Researcher: The target is a putative transcriptional regulator from Coprococcus catus, possibly a single domain of it, and the binder is a 94-residue minibinder.

Target sequence: MDHSESPIILRLKKATTELLLLSLLDEEDMYGYQLASEIKQRSHELCACKETSLYPILNRLLEKDLVSTSNVVTEKKKIRVYYHLSKTGKEYYEDMKKNYAAYITTVNNFLKLEV

Starting binder: GPLPIEIEMSDNGDEIVFVVRVSDPDDKKAKKLVKKMQKEALKLTEEFLSKFGLSIFSDPGDIDYDNEDYDEAFDEFMRKLQKLKDKAEKAKAQ

Predicted complex (target, then binder):
Amino acid sequence: MDHSESPIILRLKKATTELLLLSLLDEEDMYGYQLASEIKQRSHELCACKETSLYPILNRLLEKDLVSTSNVVTEKKKIRVYYHLSKTGKEYYEDMKKNYAAYITTVNNFLKLEV
Amino acid sequence: GPLPIEIEMSDNGDEIVFVVRVSDPDDKKAKKLVKKMQKEALKLTEEFLSKFGLSIFSDPGDIDYDNEDYDEAFDEFMRKLQKLKDKAEKAKAQ
Repeated sequence: MDHSESPIILRLKKATTELLLLSLLDEEDMYGYQLASEIKQRSHELCACKETSLYPILNRLLEKDLVSTSNVVTEKKKIRVYYHLSKTGKEYYEDMKKNYAAYITTVNNFLKLEV
Repeated sequence: GPLPIEIEMSDNGDEIVFVVRVSDPDDKKAKKLVKKMQKEALKLTEEFLSKFGLSIFSDPGDIDYDNEDYDEAFDEFMRKLQKLKDKAEKAKAQ
């Protein structure tokens, strides 16, 4: 089930999915299905994304040299495209995580939200 | 001389791994070529998978391995991937 029915959830997913993908790749190299599954599972489906949303984000990360790819073909003719966080990608991720934390703390305080 | 890139299509017995990567991260021409080759490999993979209603985000368990059309398309994909490797090797040498 898609948990992003409200406009604010849709906009937040669009703004944060890149950061979630980078956090996963900081843990280990992952292929496309694995990335989508981990976001869905860890967010209890709230952050689940359609492939039409994930593909453009991953392509932009590749274009910016923040990730790289490799193709793996298994003995059963399964094809996986693994994504690898680059050194530049790691630095970008750490900076973005820091900025996100500061921004969200400020927004929560402005809105008088308790978290 | 040749561009500082690594091009590999290796078979470790269980898997065939295709990798193109930069060996000198400061070489802008090499970075551009590697990025292009990685994007082309990704495009070839998506084109192949889409023939069967799949993508790089699909559950691997959704693949019908007993499909003769799949085997034939897979062989074509592997030939195209080899051509991409050859293209990268040629560009590296220039």

Where do they meet?

Modeller: At a site spanning the target's helices and neighbouring strands. All the structures and binding effects here come from computational prediction, not laboratory measurement.

Researcher: The first trial makes L42I and F48W in the binder's first helix, where L42 rests against target V81 and F48 against target I79. Does binding survive intact?

Modeller: Yes, it is predicted to stay about the same. I42 touches target T69 as well as V81, while W48 has no steady partner. A gain and a loss may cancel. The starting design remains the current lead.

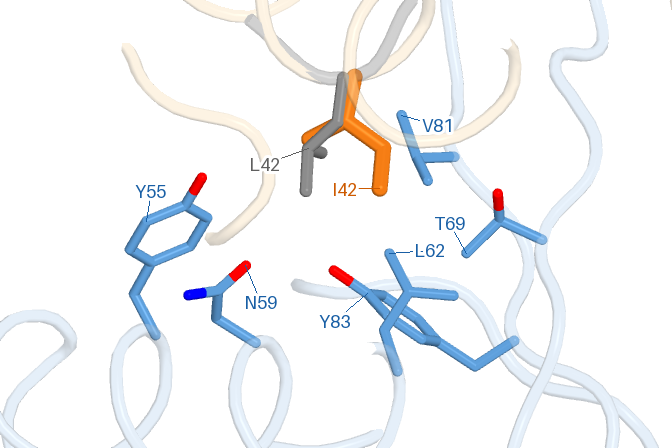
L42I near target Y55, T69 and V81, with the old side chain gray, the new one orange and target residues blue. Dashes in these pictures mark polar contacts in a single prediction; the discussion ignores those that don't recur across predictions.

Researcher: In the same helix, K35 lies against target E63, hydrogen-bonds to its backbone and forms a salt bridge with D65, while A41 grazes target N71. What do K35R and A41G do to binding?

Modeller: They enhance predicted binding, and both enter the current lead. R35 forms salt bridges with E63 and D65, perhaps because arginine's broad charged group can span both acids. G41 still only grazes N71. Binder V19 and L81 gain contacts with target S70 and N71, while binder I56 and P60 lose target V81 and K78. Neither mutation can take sole credit.

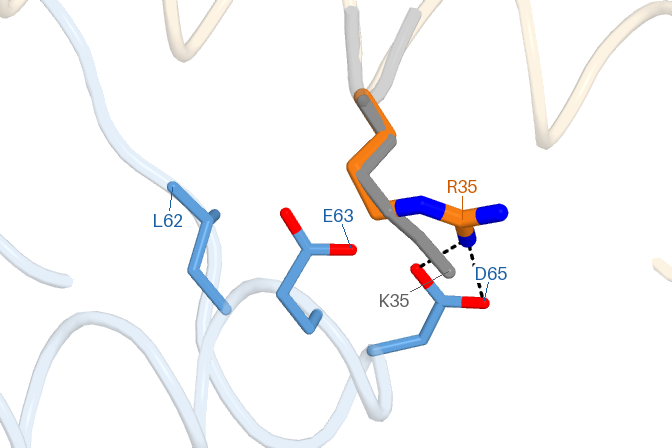
K35R beside target L62, E63 and D65.

Researcher: Binder V17, in the second strand, touches target V72, and K39 pairs with target E63. Loop residue F57 sits among target G32, E51, L54, Y55 and L58. Do V17L, K39E and F57N together gain affinity?

Modeller: No, predicted affinity falls sharply, and no reliable bound arrangement emerges. Asparagine probably fills the largely hydrophobic pocket poorly, and E39 could repel E63, but the effects cannot be separated.

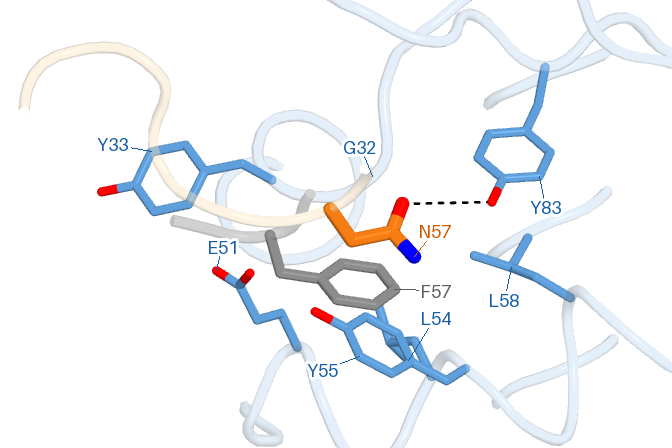
F57N among target G32, E51, L54, Y55 and L58.

Researcher: Binder loop residue I56 makes a backbone hydrogen bond with target Y33 and leans on Y55 and Y83. Is I56W favourable or unfavourable?

Modeller: Strongly unfavourable in the prediction. W56 touches target Y55 and V81 but loses the Y33 bond and the Y83 contact. Binder E46 also slips off Y55, though L42 gains target T69. The bulky indole probably pushes the loop out of position.

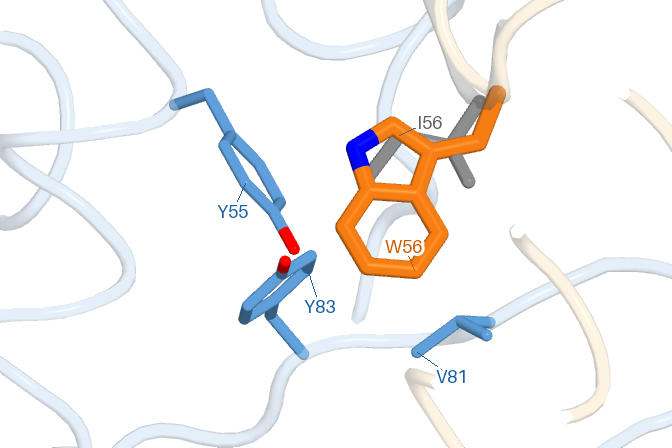
I56W with target Y55, V81 and Y83.

Researcher: In the binder's second helix, D71 forms a salt bridge with target K77, and M78 touches target V73. Do D71G and M78F make a better, worse or equivalent binder?

Modeller: A worse one, as modelled, so both are dropped. G71 hardly reaches K77, and F78 has no steady contact. The lost charge pair, the lost packing or glycine's tendency to loosen helices could each contribute.

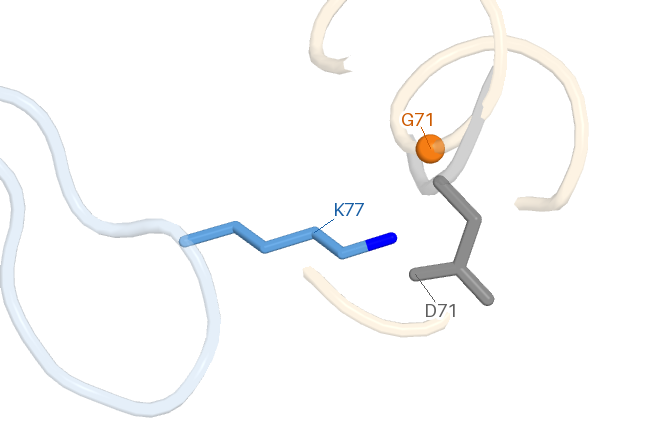
D71G beside target K77.

Researcher: L49, in the binder's first helix, has no consistent contact with the target. Does L49Y hurt binding?

Modeller: No, it is predicted to help, and Y49 joins the current lead. It lies against target I79 and hydrogen-bonds to its backbone. Tyrosine's reach and hydroxyl seem to outweigh the contacts lost elsewhere, between binder I56 and target Y83 and between binder P60 and target Y31.

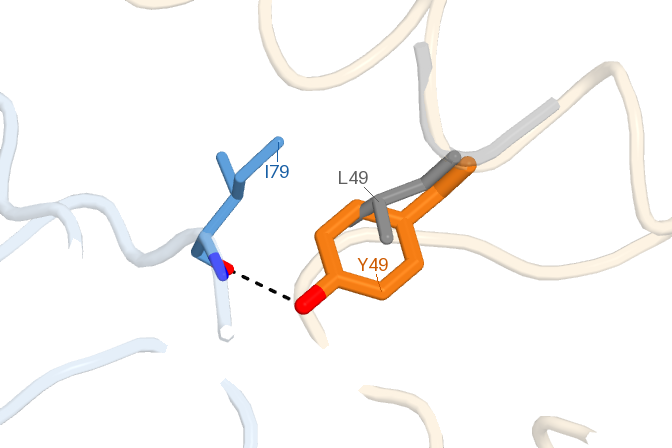
L49Y beside target I79.

Researcher: In the binder's loop, S55 hydrogen-bonds to target E51, while N67 has no steady partner. Does binding survive S55T and N67T intact?

Modeller: Yes, predicted binding holds, but without a gain neither is kept. T55 only brushes E51, and T67 remains unengaged. That suggests the serine's hydrogen bond is dispensable here.

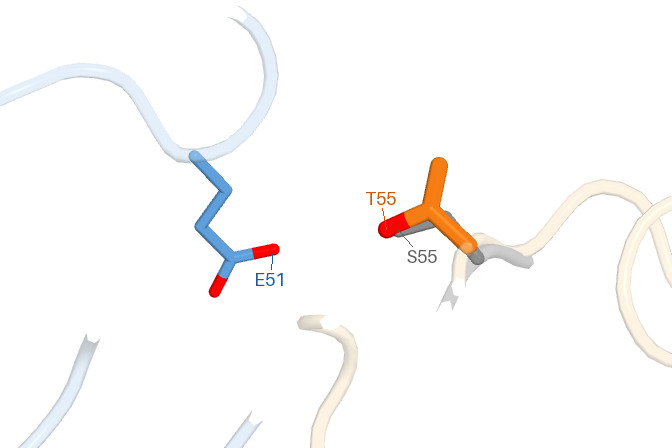
S55T beside target E51.

Researcher: Binder loop residue D14 shares a backbone hydrogen bond with target E75, bringing their negative charges close. What is the consequence of D14N?

Modeller: Predicted binding is essentially unaltered, so D14 stays. N14 keeps the backbone bond and removes the like-charge pairing, which apparently costs little.

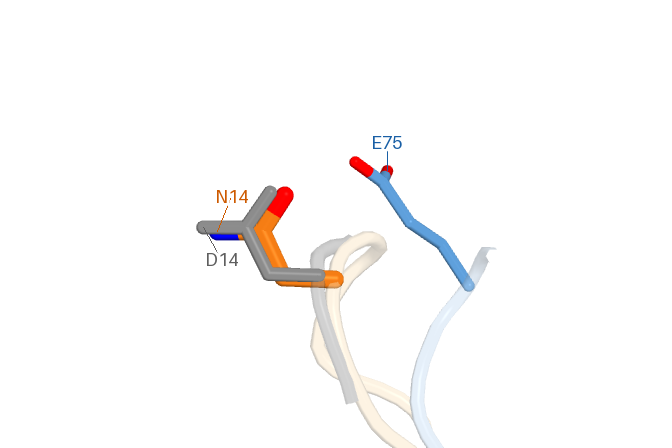
D14N beside target E75.

Researcher: V19, in the binder's second strand, rests against target S70. Is V19S a gain-of-affinity mutation?

Modeller: No, computed affinity is about the same, and V19 stays. The smaller serine scarcely meets S70, so this contact probably contributes little.

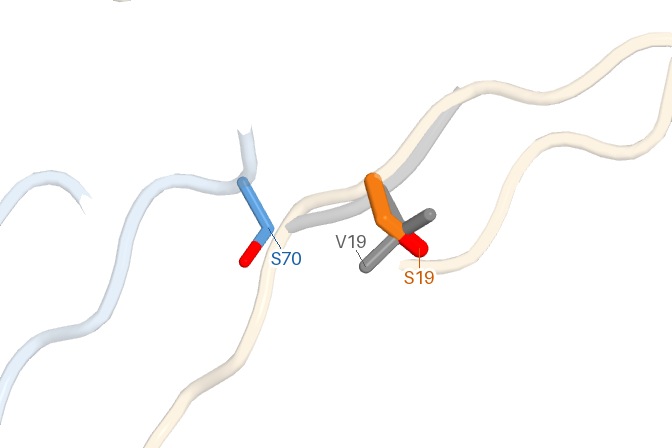
V19S beside target S70.

Researcher: Binder D14 and I16 bond backbone to backbone with target E75 and V73, respectively. Is D14K with I16T favourable or unfavourable?

Modeller: Neither; the prediction looks neutral, and the current lead stands. Both bonds persist, as fits strand pairing that relies on the main chain. Even a positive charge near E75 brings no evident benefit.

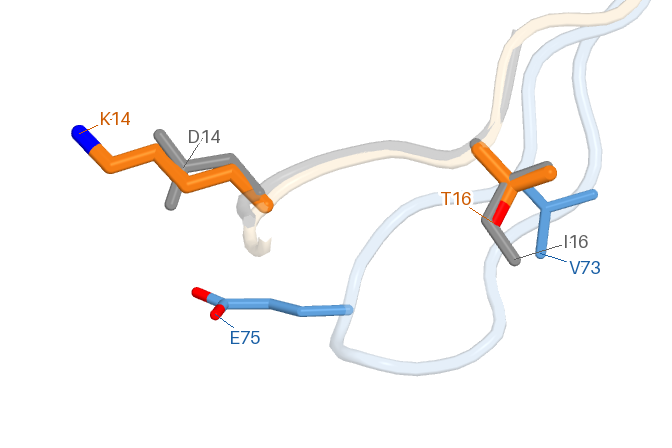
D14K and I16T with target V73 and E75.

Researcher: In the current lead, E46 on the first helix only skims target Y55. Is E46D better, worse or equivalent?

Modeller: Equivalent in the prediction, so it is not adopted in this trial. D46 also just skims Y55, so shortening the acid alone seems to change little.

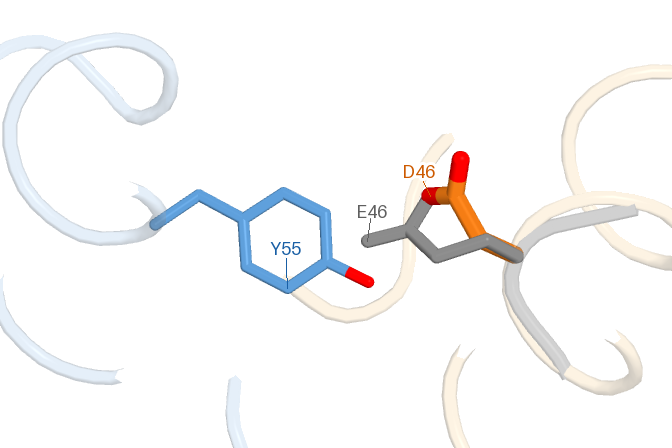
E46D beside target Y55.

Researcher: Next come D14K, V19S and Q82R. Binder D14 bonds to target E75, V19 touches target S70, and Q82 in the second helix has no steady partner. Does the combination hurt?

Modeller: No, modelled binding is essentially unchanged, and none is carried forward. K14 retains the backbone bond, S19 hardly meets S70, and R82 finds no partner. This agrees with the earlier tolerance at 14 and 19.

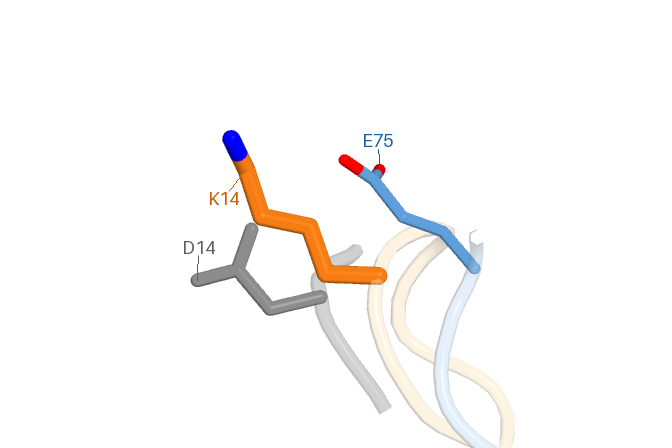
D14K beside target E75.

Researcher: Binder I16 pairs with the backbone of target V73. R35 now lies against target E63, bonds to its backbone and forms a salt bridge with D65. Does binding survive I16D and R35E intact?

Modeller: No, it is predicted to weaken. D16 keeps the backbone bond, but E35 merely brushes target L62 and E63, and binder V19 loses target S70. Placing an acid by an acidic patch is the likely cause, although aspartate also suits strands poorly.

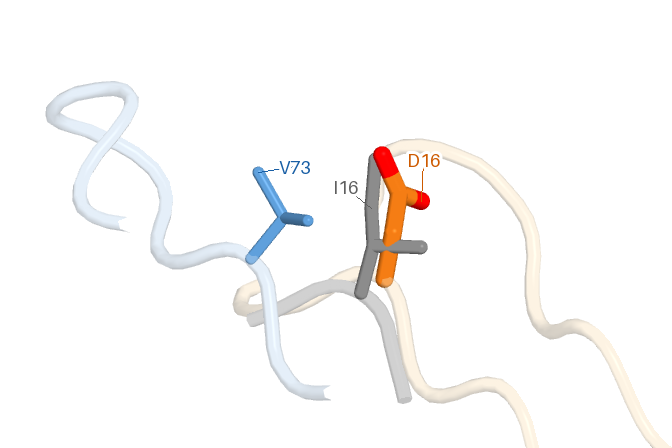
I16D beside target V73.

Researcher: S10, in the binder's first strand, has no steady contact. L42 touches target Y55 and V81, and E46 skims Y55. How do S10K, L42I and E46D affect binding?

Modeller: They enhance predicted binding, and all three enter the current lead. I42 shifts to target T69, while D46 settles against Y55 and hydrogen-bonds to it. Binder Q38 gains a bond to the T69 backbone, V19 loses target S70, and K10 has no steady partner. E46D alone looks neutral, as does L42I with F48W, so the mutations may cooperate, with isoleucine leaving room around Y55. An indirect role for K10 remains possible.

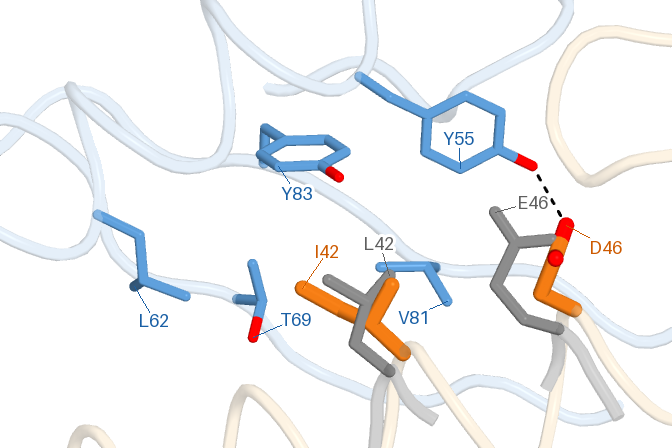
L42I and E46D with target Y55, T69 and V81.

Researcher: In the binder's loop, S55 hydrogen-bonds to target E51, and D59 both touches and hydrogen-bonds to target Y33. Do S55M and D59E gain affinity?

Modeller: No, predicted affinity drops steeply, with no trustworthy placement from which to read contacts. The longer side chains may not fit this loop. Since T55 is tolerated without the E51 bond, methionine's bulk or the change at 59 seems likelier than loss of that bond.

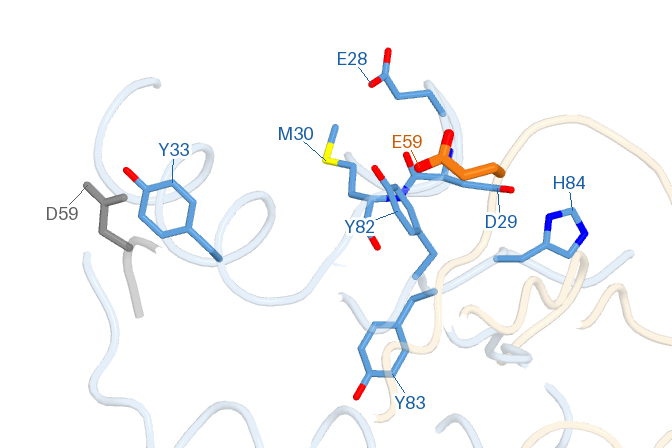
D59E overlaid on the earlier design's pose, with target M30, Y33 and Y83.

Researcher: Binder R35 rests on target E63 and pairs with D65. Is R35Y favourable or unfavourable?

Modeller: Strongly unfavourable, as computed. This mutation alone leaves the binder without a convincing docked position. Tyrosine cannot form the salt bridge, which suggests a need for positive charge, consistent with the results for lysine, arginine and glutamate here.

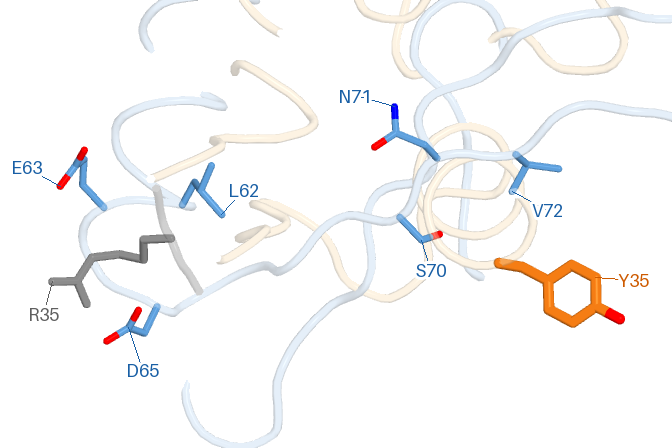
R35Y overlaid on the earlier design's pose, with target L62, E63 and D65.

Researcher: Binder loop residue S58 makes only glancing contact with target Y33 and E51. Is S58F better, worse or equivalent?

Modeller: Far worse in the prediction, with no dependable bound structure. Serine's faint contacts do not explain this. A large ring may crowd the interface or reshape the loop carrying F57.

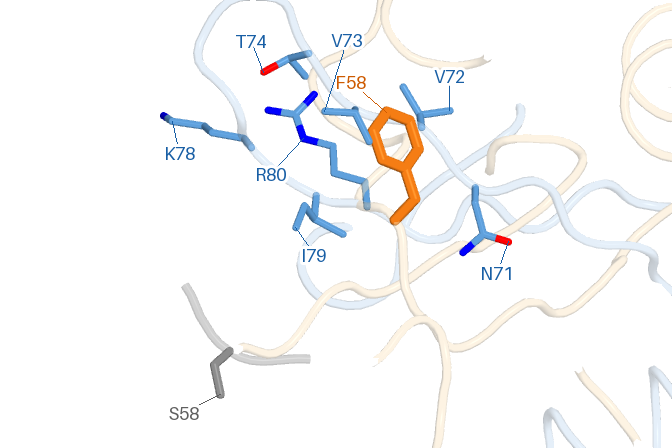
S58F overlaid on the earlier design's pose, with target N71, V73, I79 and R80.

Researcher: Which design is best overall?

Modeller: The one carrying S10K, K35R, A41G, L42I, E46D and L49Y. It is predicted to bind far better than the start, and its interface is modelled with confidence.

Final binder: GPLPIEIEMKDNGDEIVFVVRVSDPDDKKAKKLVRKMQKEGIKLTDEFYSKFGLSIFSDPGDIDYDNEDYDEAFDEFMRKLQKLKDKAEKAKAQ

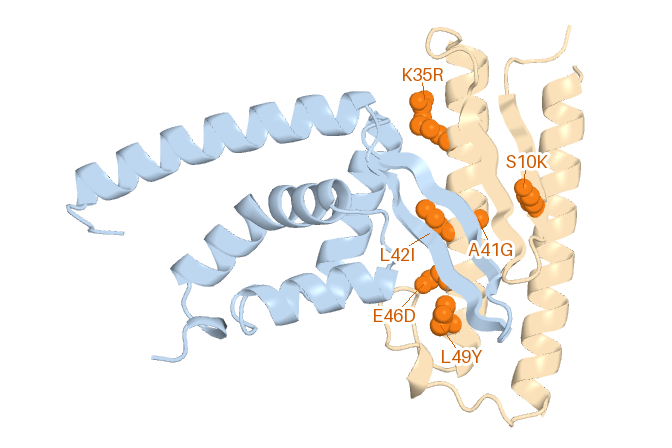
The whole final complex, with the target pale blue, the binder pale orange and side chains that differ from the start as orange spheres.

Researcher: What does this target want from a binder?

Modeller: The predictions favour positive side chains facing target E63 and D65, especially binder R35, supported by K31 and K39. Along that helix they favour Y49 bonding to the backbone of target I79, and I42 with D46 against target T69 and Y55. Binder G41 and T45 bond to target N71, though their separate contributions are unknown.

In the binder's loop, they favour keeping I56 against target Y55, aromatic F57 in its pocket, a small residue at 58 and D59 bonded to target Y33. Binder positions 14, 16 and 18 pair through their backbones with target E75, V73 and N71, and the side chain at 14 can vary. On the second helix, hydrophobic F74, F77 and M78 cover target V73 and I79.

The predictions argue most directly against tyrosine at 35 and bulky aromatics at 56 or 58. From combined mutations only, they also caution against acids at 16, 35 or 39, a small polar residue at 57, longer side chains at 55 and 59, and G71 paired with F78.